The target is 30S ribosomal protein S9, from Bacteria candidate phyla.

Target sequence: MSTVGKRKTAVARIRLFQKGKNKITVNEKDYKDYFQTEDMQGKVREPIDKMKITDKFDISILVKGGGLDAQAEATAHGIARALVKLDEEAYRKRLRKEELLTRDSRKKERKKPGLKRARKAPRWSKR

Starting nanobody (VHH), numbered sequentially along the chain: EVQLVESGGGLVQAGGSLRLSCAASGSDFSIKLMGWYRQAPGKQRVVVASITFLGRIYYSNSVKGRFTISRDNAKNTVYLQMNSLKPEDTAVYYCWLESFNGNEYWGQGTQVTVSS

Folding the sequences together gives this model.
Amino acid sequence: MSTVGKRKTAVARIRLFQKGKNKITVNEKDYKDYFQTEDMQGKVREPIDKMKITDKFDISILVKGGGLDAQAEATAHGIARALVKLDEEAYRKRLRKEELLTRDSRKKERKKPGLKRARKAPRWSKR
Amino acid sequence: EVQLVESGGGLVQAGGSLRLSCAASGSDFSIKLMGWYRQAPGKQRVVVASITFLGRIYYSNSVKGRFTISRDNAKNTVYLQMNSLKPEDTAVYYCWLESFNGNEYWGQGTQVTVSS
Repeated sequence: MSTVGKRKTAVARIRLFQKGKNKITVNEKDYKDYFQTEDMQGKVREPIDKMKITDKFDISILVKGGGLDAQAEATAHGIARALVKLDEEAYRKRLRKEELLTRDSRKKERKKPGLKRARKAPRWSKR
Repeated sequence: EVQLVESGGGLVQAGGSLRLSCAASGSDFSIKLMGWYRQAPGKQRVVVASITFLGRIYYSNSVKGRFTISRDNAKNTVYLQMNSLKPEDTAVYYCWLESFNGNEYWGQGTQVTVSS
């Protein structure tokens, strides 16, 4: 899963890996080594903490442009977008599956009056 | 590792209500989707409702306006409030979830019977 976060001139490119060890890296460093204040570290975690996600993702962030605070905000924006995109993909995949099931059911039940030489058989669902 | 425990099924008169619940147990799991399926005698298992981890909800057309799905992420529990029940709602109801690592888990099912 890849997204982009932005703040002012800062750009953060996010890669999220769903099977991981809760590792967050920024420009190939641990995020706490790159963003050294608790305020900036909190911004990086905020999307995960706010959504109460407990799974072990690995998150790789490449940031450039702007100052460190803007980069932390761009990172937070990018992570939030990645989580929303995962949720939207799950929702869309579910809808697509259910549309296929509904279509198959309607195909099975479609009948045109007068097209069959045999008369309609009684159906259990009518009772 | 992950186990689903369903409750709340039973016998109810048409027009009545039931509340199903499903608690997921297991440490350090992440739930992408939770939902309910049902299987009436002689029919295929079909979706009733689902809810994503950010709360996006799907209902099948047959239950819209009568059933309400919700989830409590702190308790890892999904609920199905079933109102205005009809005999056609008679089925075994299965709790279902999908984790972010792609694994699916199914409950053992709870019988819901709606008498006319």

All structures and binding effects described here are computed predictions, not measurements.

## Step 1: F53Y/L54T

With these CDR2 substitutions, the binder is predicted to bind far more weakly. In the starting design, F53 rests against the target's I53 and D87, L54 lies against its M51, V84 and D87, and both hydrogen-bond to D87 through their backbones. The variant cannot be placed reliably on the target. Adding hydroxyl groups to a largely hydrophobic patch may be the cause, though neither substitution is tested alone. The starting design remains the template.

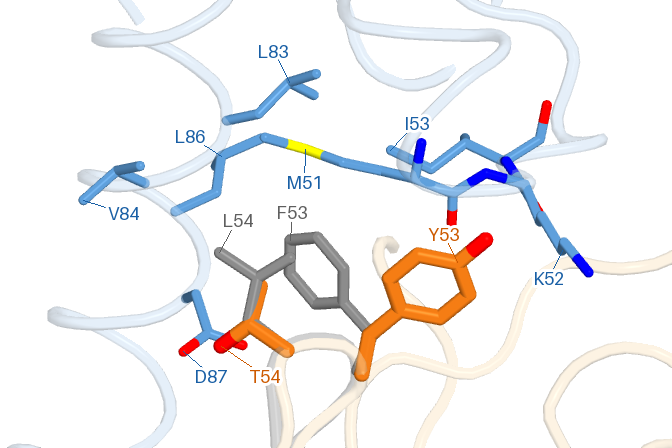
F53Y/L54T, laid onto the earlier pose, near target M51, I53, V84 and D87, with old side chains gray, new ones orange and target residues blue. Throughout, dashed lines are the polar contacts of just the one model drawn; only those that persist from model to model count as bonds in the text.

## Step 2: L33I

This CDR1 substitution is expected to help. L33 sits against the target's A90, whereas I33 only grazes A90 and R94. Elsewhere, the binder's E98 gains a salt bridge to target K93. The lighter contact at position 33 does not itself explain the gain, but the β-branched side chain may seat its neighbours better. L33I enters the template.

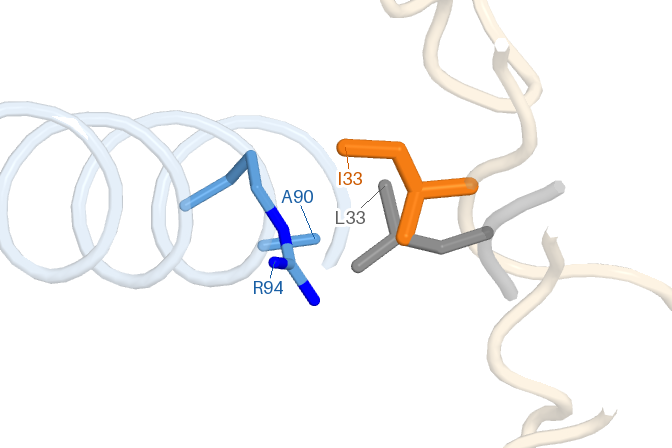
L33I beside target A90 and R94.

## Step 3: S30T/F53W

The pair makes the design less likely to bind, by the model. In CDR1, S30 touches target D55 and hydrogen-bonds to its backbone, while T30 bonds to both T54 and D55. The template's F53 lies among target I53, L83, L86 and D87. W53 keeps the backbone bond to D87, but shifts toward M51, bonding to its backbone and leaving L86. The larger ring may fit less well, and the extra hydrogen bonding brings no net benefit. Both substitutions are dropped.

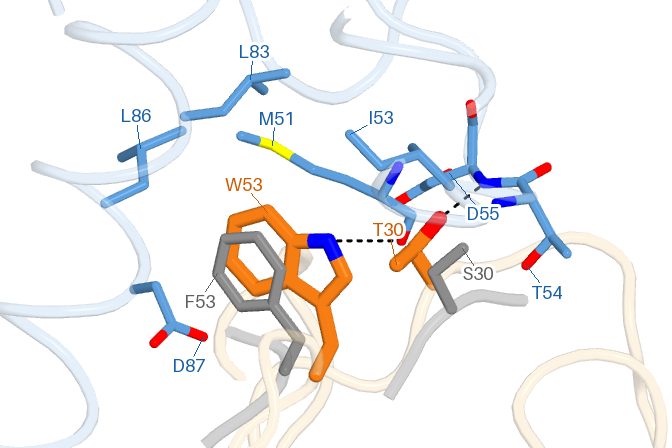
S30T/F53W with target M51, I53, T54, D55, L83, L86 and D87.

## Step 4: F53L/Y58L

Predicted binding is about unchanged. L53 retains target I53 and the backbone bond to D87, but loses L83 and L86. Further along CDR2, Y58 rests on the helical target residues L95 and E98, while L58 covers Y91, R94 and L95. The binder's K32 also comes near the like-charged target K93. Gains at one site could be offsetting losses at the other. The template stays as it is.

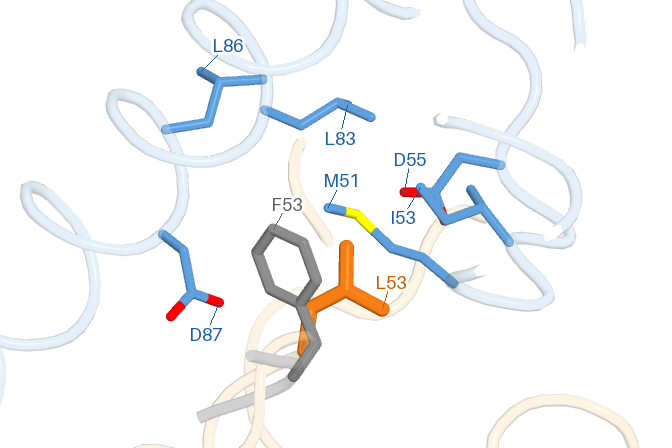
F53L among target I53, L83, L86 and D87.

## Step 5: D28N

Removing this CDR1 charge is expected to make little difference. D28 has no lasting contact with the target, and N28 merely brushes the loop residues T54 and D55, consistent with a position at the rim of the interface. The binder's F100 picks up target I53, to no evident advantage. D28N is not kept here.

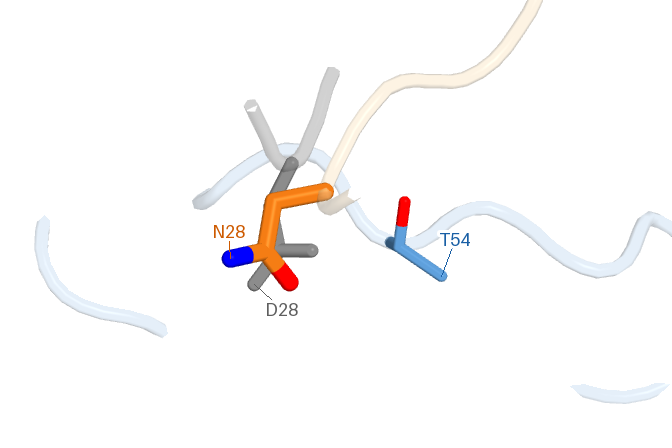
D28N near target T54.

## Step 6: F53A

The alanine variant is predicted to bind more weakly. The backbone bond to target D87 survives, but the ring's contacts with I53, L83, L86 and D87 disappear. The binder's F100 reaches target I53 without making up the loss. This single substitution suggests that position 53 needs hydrophobic bulk as well as its backbone bond, and F53 stays.

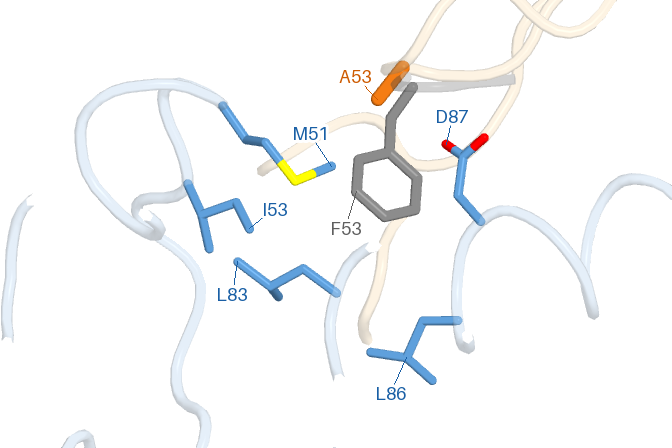
F53A facing target I53, L83, L86 and D87.

## Step 7: Y58W

By the model, the design is about as likely to bind as the template. Y58 contacts target L95 and E98, and W58 exchanges E98 for Y91. This stretch of helix seems to accommodate a larger ring without rewarding it. The substitution is set aside.

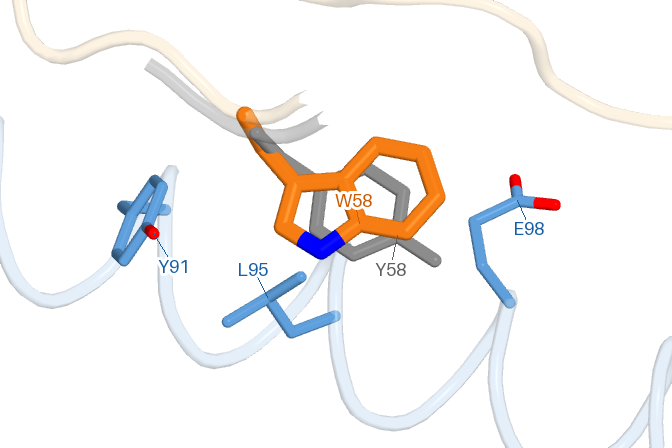
Y58W against target Y91, L95 and E98.

## Step 8: D28N/N101S

Together these are expected neither to help nor to hurt. Position 28 stays clear of the target with either side chain. In CDR3, N101 skims target K19 and D55, while S101 settles against K19. The binder's Y58 and F100 add contacts with target Y91 and I53, respectively, but these adjustments apparently matter little. The template is unchanged.

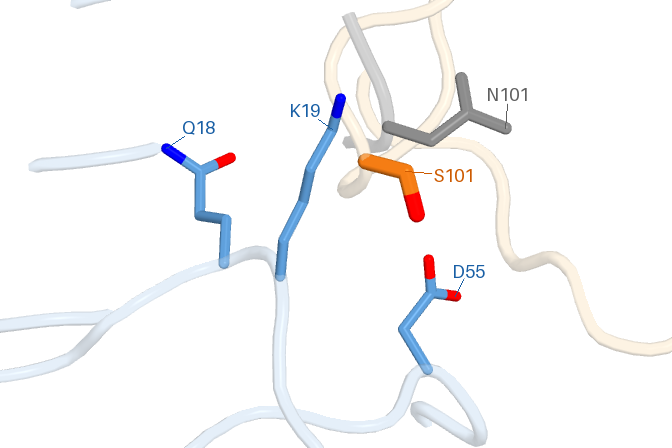
N101S near target Q18, K19 and D55.

## Step 9: D28N/G102L

This variant is predicted to bind more tightly. N28 only brushes target T54. In CDR3, G102 makes no stable contact, but L102 lies against the target loop at Q18 and K19, whose long side chains offer methylene groups for a leucine to cover. The backbones of binder F100 and N61 gain hydrogen bonds to target Q18 and E98, respectively, although binder F53 loses target I53. Since D28N alone is neutral in step 5, G102L probably supplies the gain. Both join the template.

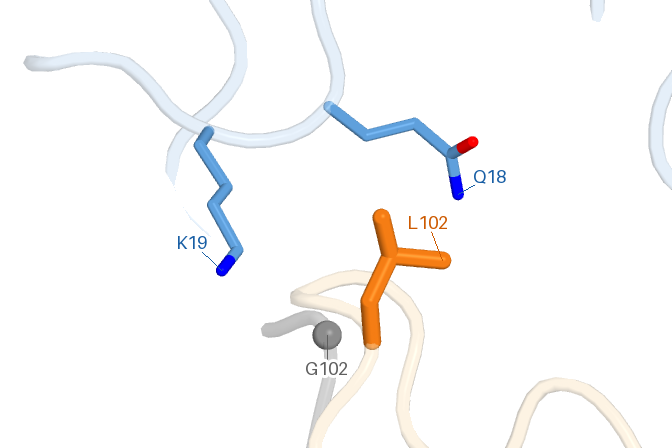
G102L beside target Q18 and K19, with the old binder laid onto the new pose.

## Step 10: Y58F/N101S

The model finds this combination more likely to bind. In the template, Y58 now spans target Y91, R94, L95 and E98 and hydrogen-bonds to E98. F58 gives up that bond but covers the same surface, suggesting that the hydroxyl is dispensable. N101 touches target D55, bonds to it through its own backbone, and also bonds to the backbone of Q18. S101 keeps the D55 contacts and trades the Q18 bond for a side-chain bond to D55, a natural partner for a serine hydroxyl. N101S brings no gain in step 8, but the template differs there, so credit cannot be assigned. Both are carried forward.

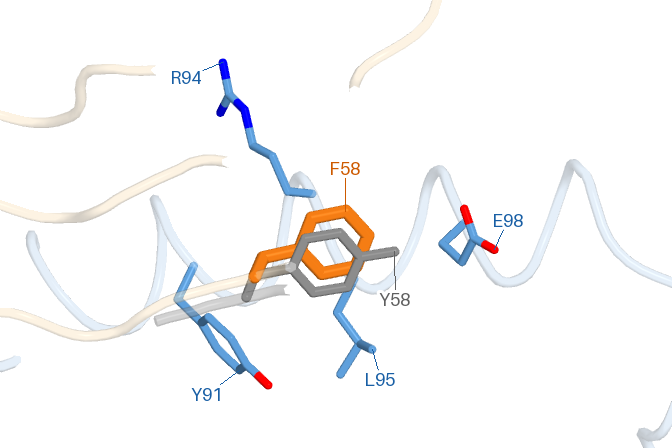
Y58F along target Y91, R94, L95 and E98.

## Step 11: F53L/L102R

These substitutions are expected to hurt badly. F53 contacts target M51, L83 and D87, whereas L53 reaches just I53 while keeping the backbone bond to D87. R102 abandons the leucine's contacts with target Q18 and K19, perhaps repelled by the lysine's positive charge. The binder's S30 also loses its bonds to target T54. F53L is tolerated alongside Y58L in step 4, which casts suspicion on L102R without isolating it. Neither is kept.

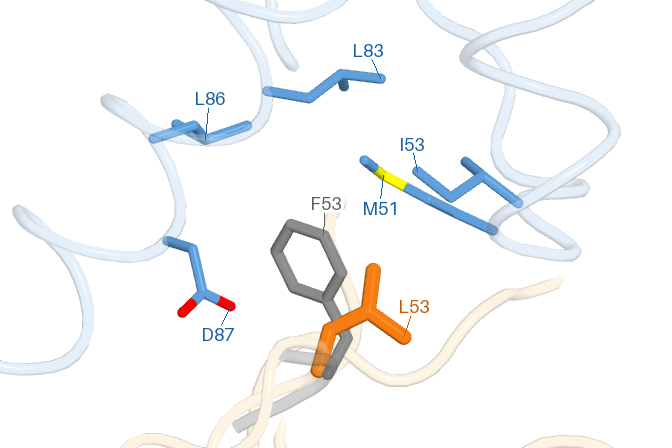
F53L near target M51, I53, L83 and D87.

## Step 12: F29D/F58L

Predicted binding becomes much weaker. In CDR1, F29 only grazes target T54, but D29 brings a negative charge close to target D55. L58 holds target R94 and L95 while losing Y91 and E98, and the binder's framework residue N61 no longer bonds to target E98. Charge repulsion and thinner coverage of the helix could both contribute, although step 4 shows that L58 can be tolerated in another setting. The template stands.

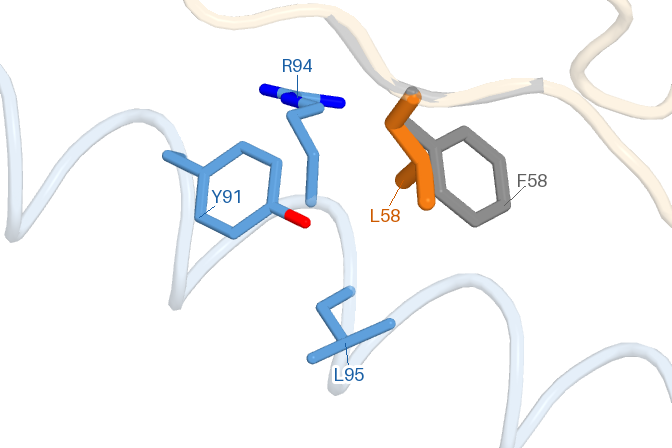
F58L against target Y91, R94 and L95, with the old binder laid onto the new pose.

## Step 13: R56I

Isoleucine at this CDR2 position is expected to hurt. R56 forms a salt bridge with target D87 and leans on Y91. I56 touches target E88 and Y91 but cannot pair with either acid. The binder's F53 also loses side-chain contact with target L83 and D87, and its F100 with L86. The arginine probably helps hold the surrounding interface in place, and it is retained.

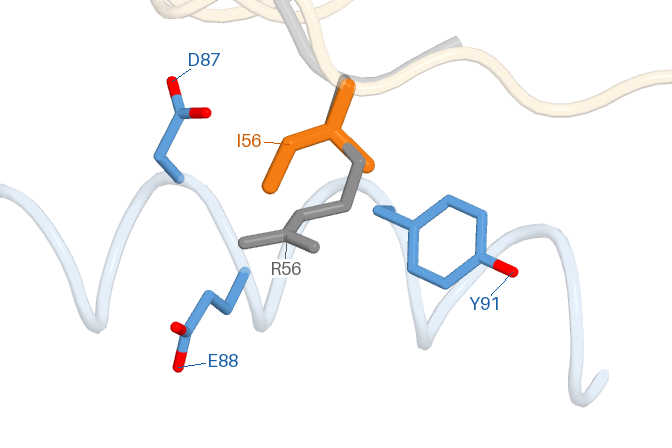
R56I facing target D87, E88 and Y91.

## Step 14: F29I

The model makes this variant less likely to bind. F29 has only a glancing contact with target T54, and I29 with T54 and D55, so the contacts do not explain the loss. The phenylalanine may support the shape of CDR1, which would also fit the result with F29D. F29 stays.

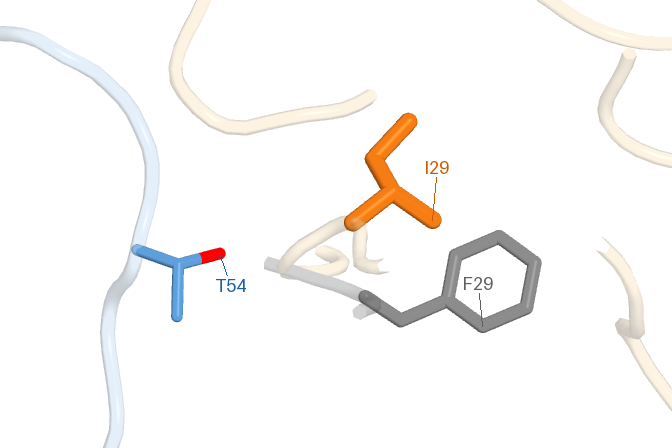
F29I near target T54.

## Step 15: S99K

This CDR3 variant is predicted to bind far more weakly. S99 lightly touches target D55, and K99 finds no steady partner despite that nearby acid. Further away, binder F58 loses target R94 and binder N61 loses its bonds to target E98, while binder Y37 and V47 gain contacts along the same helix. The long, charged side chain may disturb CDR3 and shift the whole binder. S99K is discarded.

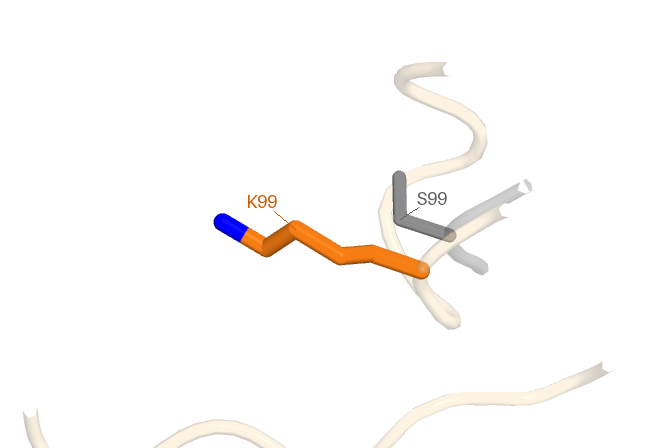
S99K, with the old binder laid onto the new pose and no target residue close enough to be drawn.

## The best design

The best design is the template from step 10, carrying D28N/L33I/Y58F/N101S/G102L. It is predicted to bind far more tightly than the start, with moderate confidence in the modelled interface.

Final sequence: EVQLVESGGGLVQAGGSLRLSCAASGSNFSIKIMGWYRQAPGKQRVVVASITFLGRIFYSNSVKGRFTISRDNAKNTVYLQMNSLKPEDTAVYYCWLESFSLNEYWGQGTQVTVSS

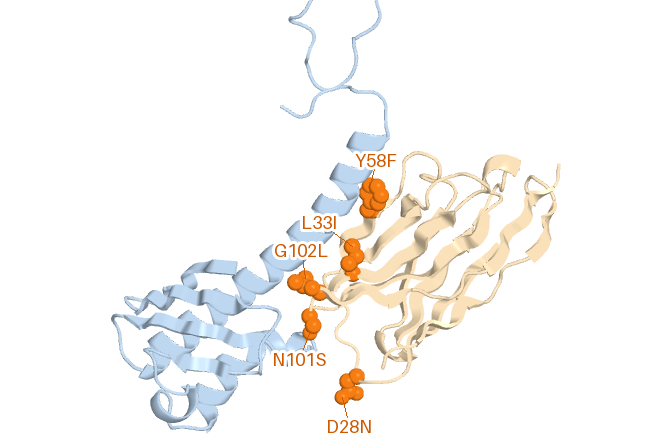
The final complex, with the target pale blue, the binder pale orange and the side chains that differ from the start as orange spheres.

## What the target wants

The predictions favor a CDR2 centred on target D87, with hydrogen bonds from T52 and the backbones of F53 and L54, and a salt bridge from R56. Binder positions 53 and 54 suit hydrophobic side chains over target M51, L83 and V84, and nothing tried at 53 improves on phenylalanine. Along the target helix from A90 to E98, the model prefers isoleucine at binder position 33 and accepts several hydrophobic residues at 58, with phenylalanine in the best design. The binder's W96 and E98 engage target R94, though neither is varied.

At the target's loops, the favored design has small hydrogen-bonding side chains, S30 and S101, at target D55, and leucine at 102 against target Q18 and K19. The binder's F100 covers target I53, F57 and L86.

The predictions argue against alanine at binder position 53, isoleucine at 29 or 56, and lysine at 99, even though 29 and 99 hardly touch the target. On weaker evidence from paired substitutions, they also disfavor more polar side chains at 53 and 54, an acid at 29 near target D55, and a base at 102 near target K19.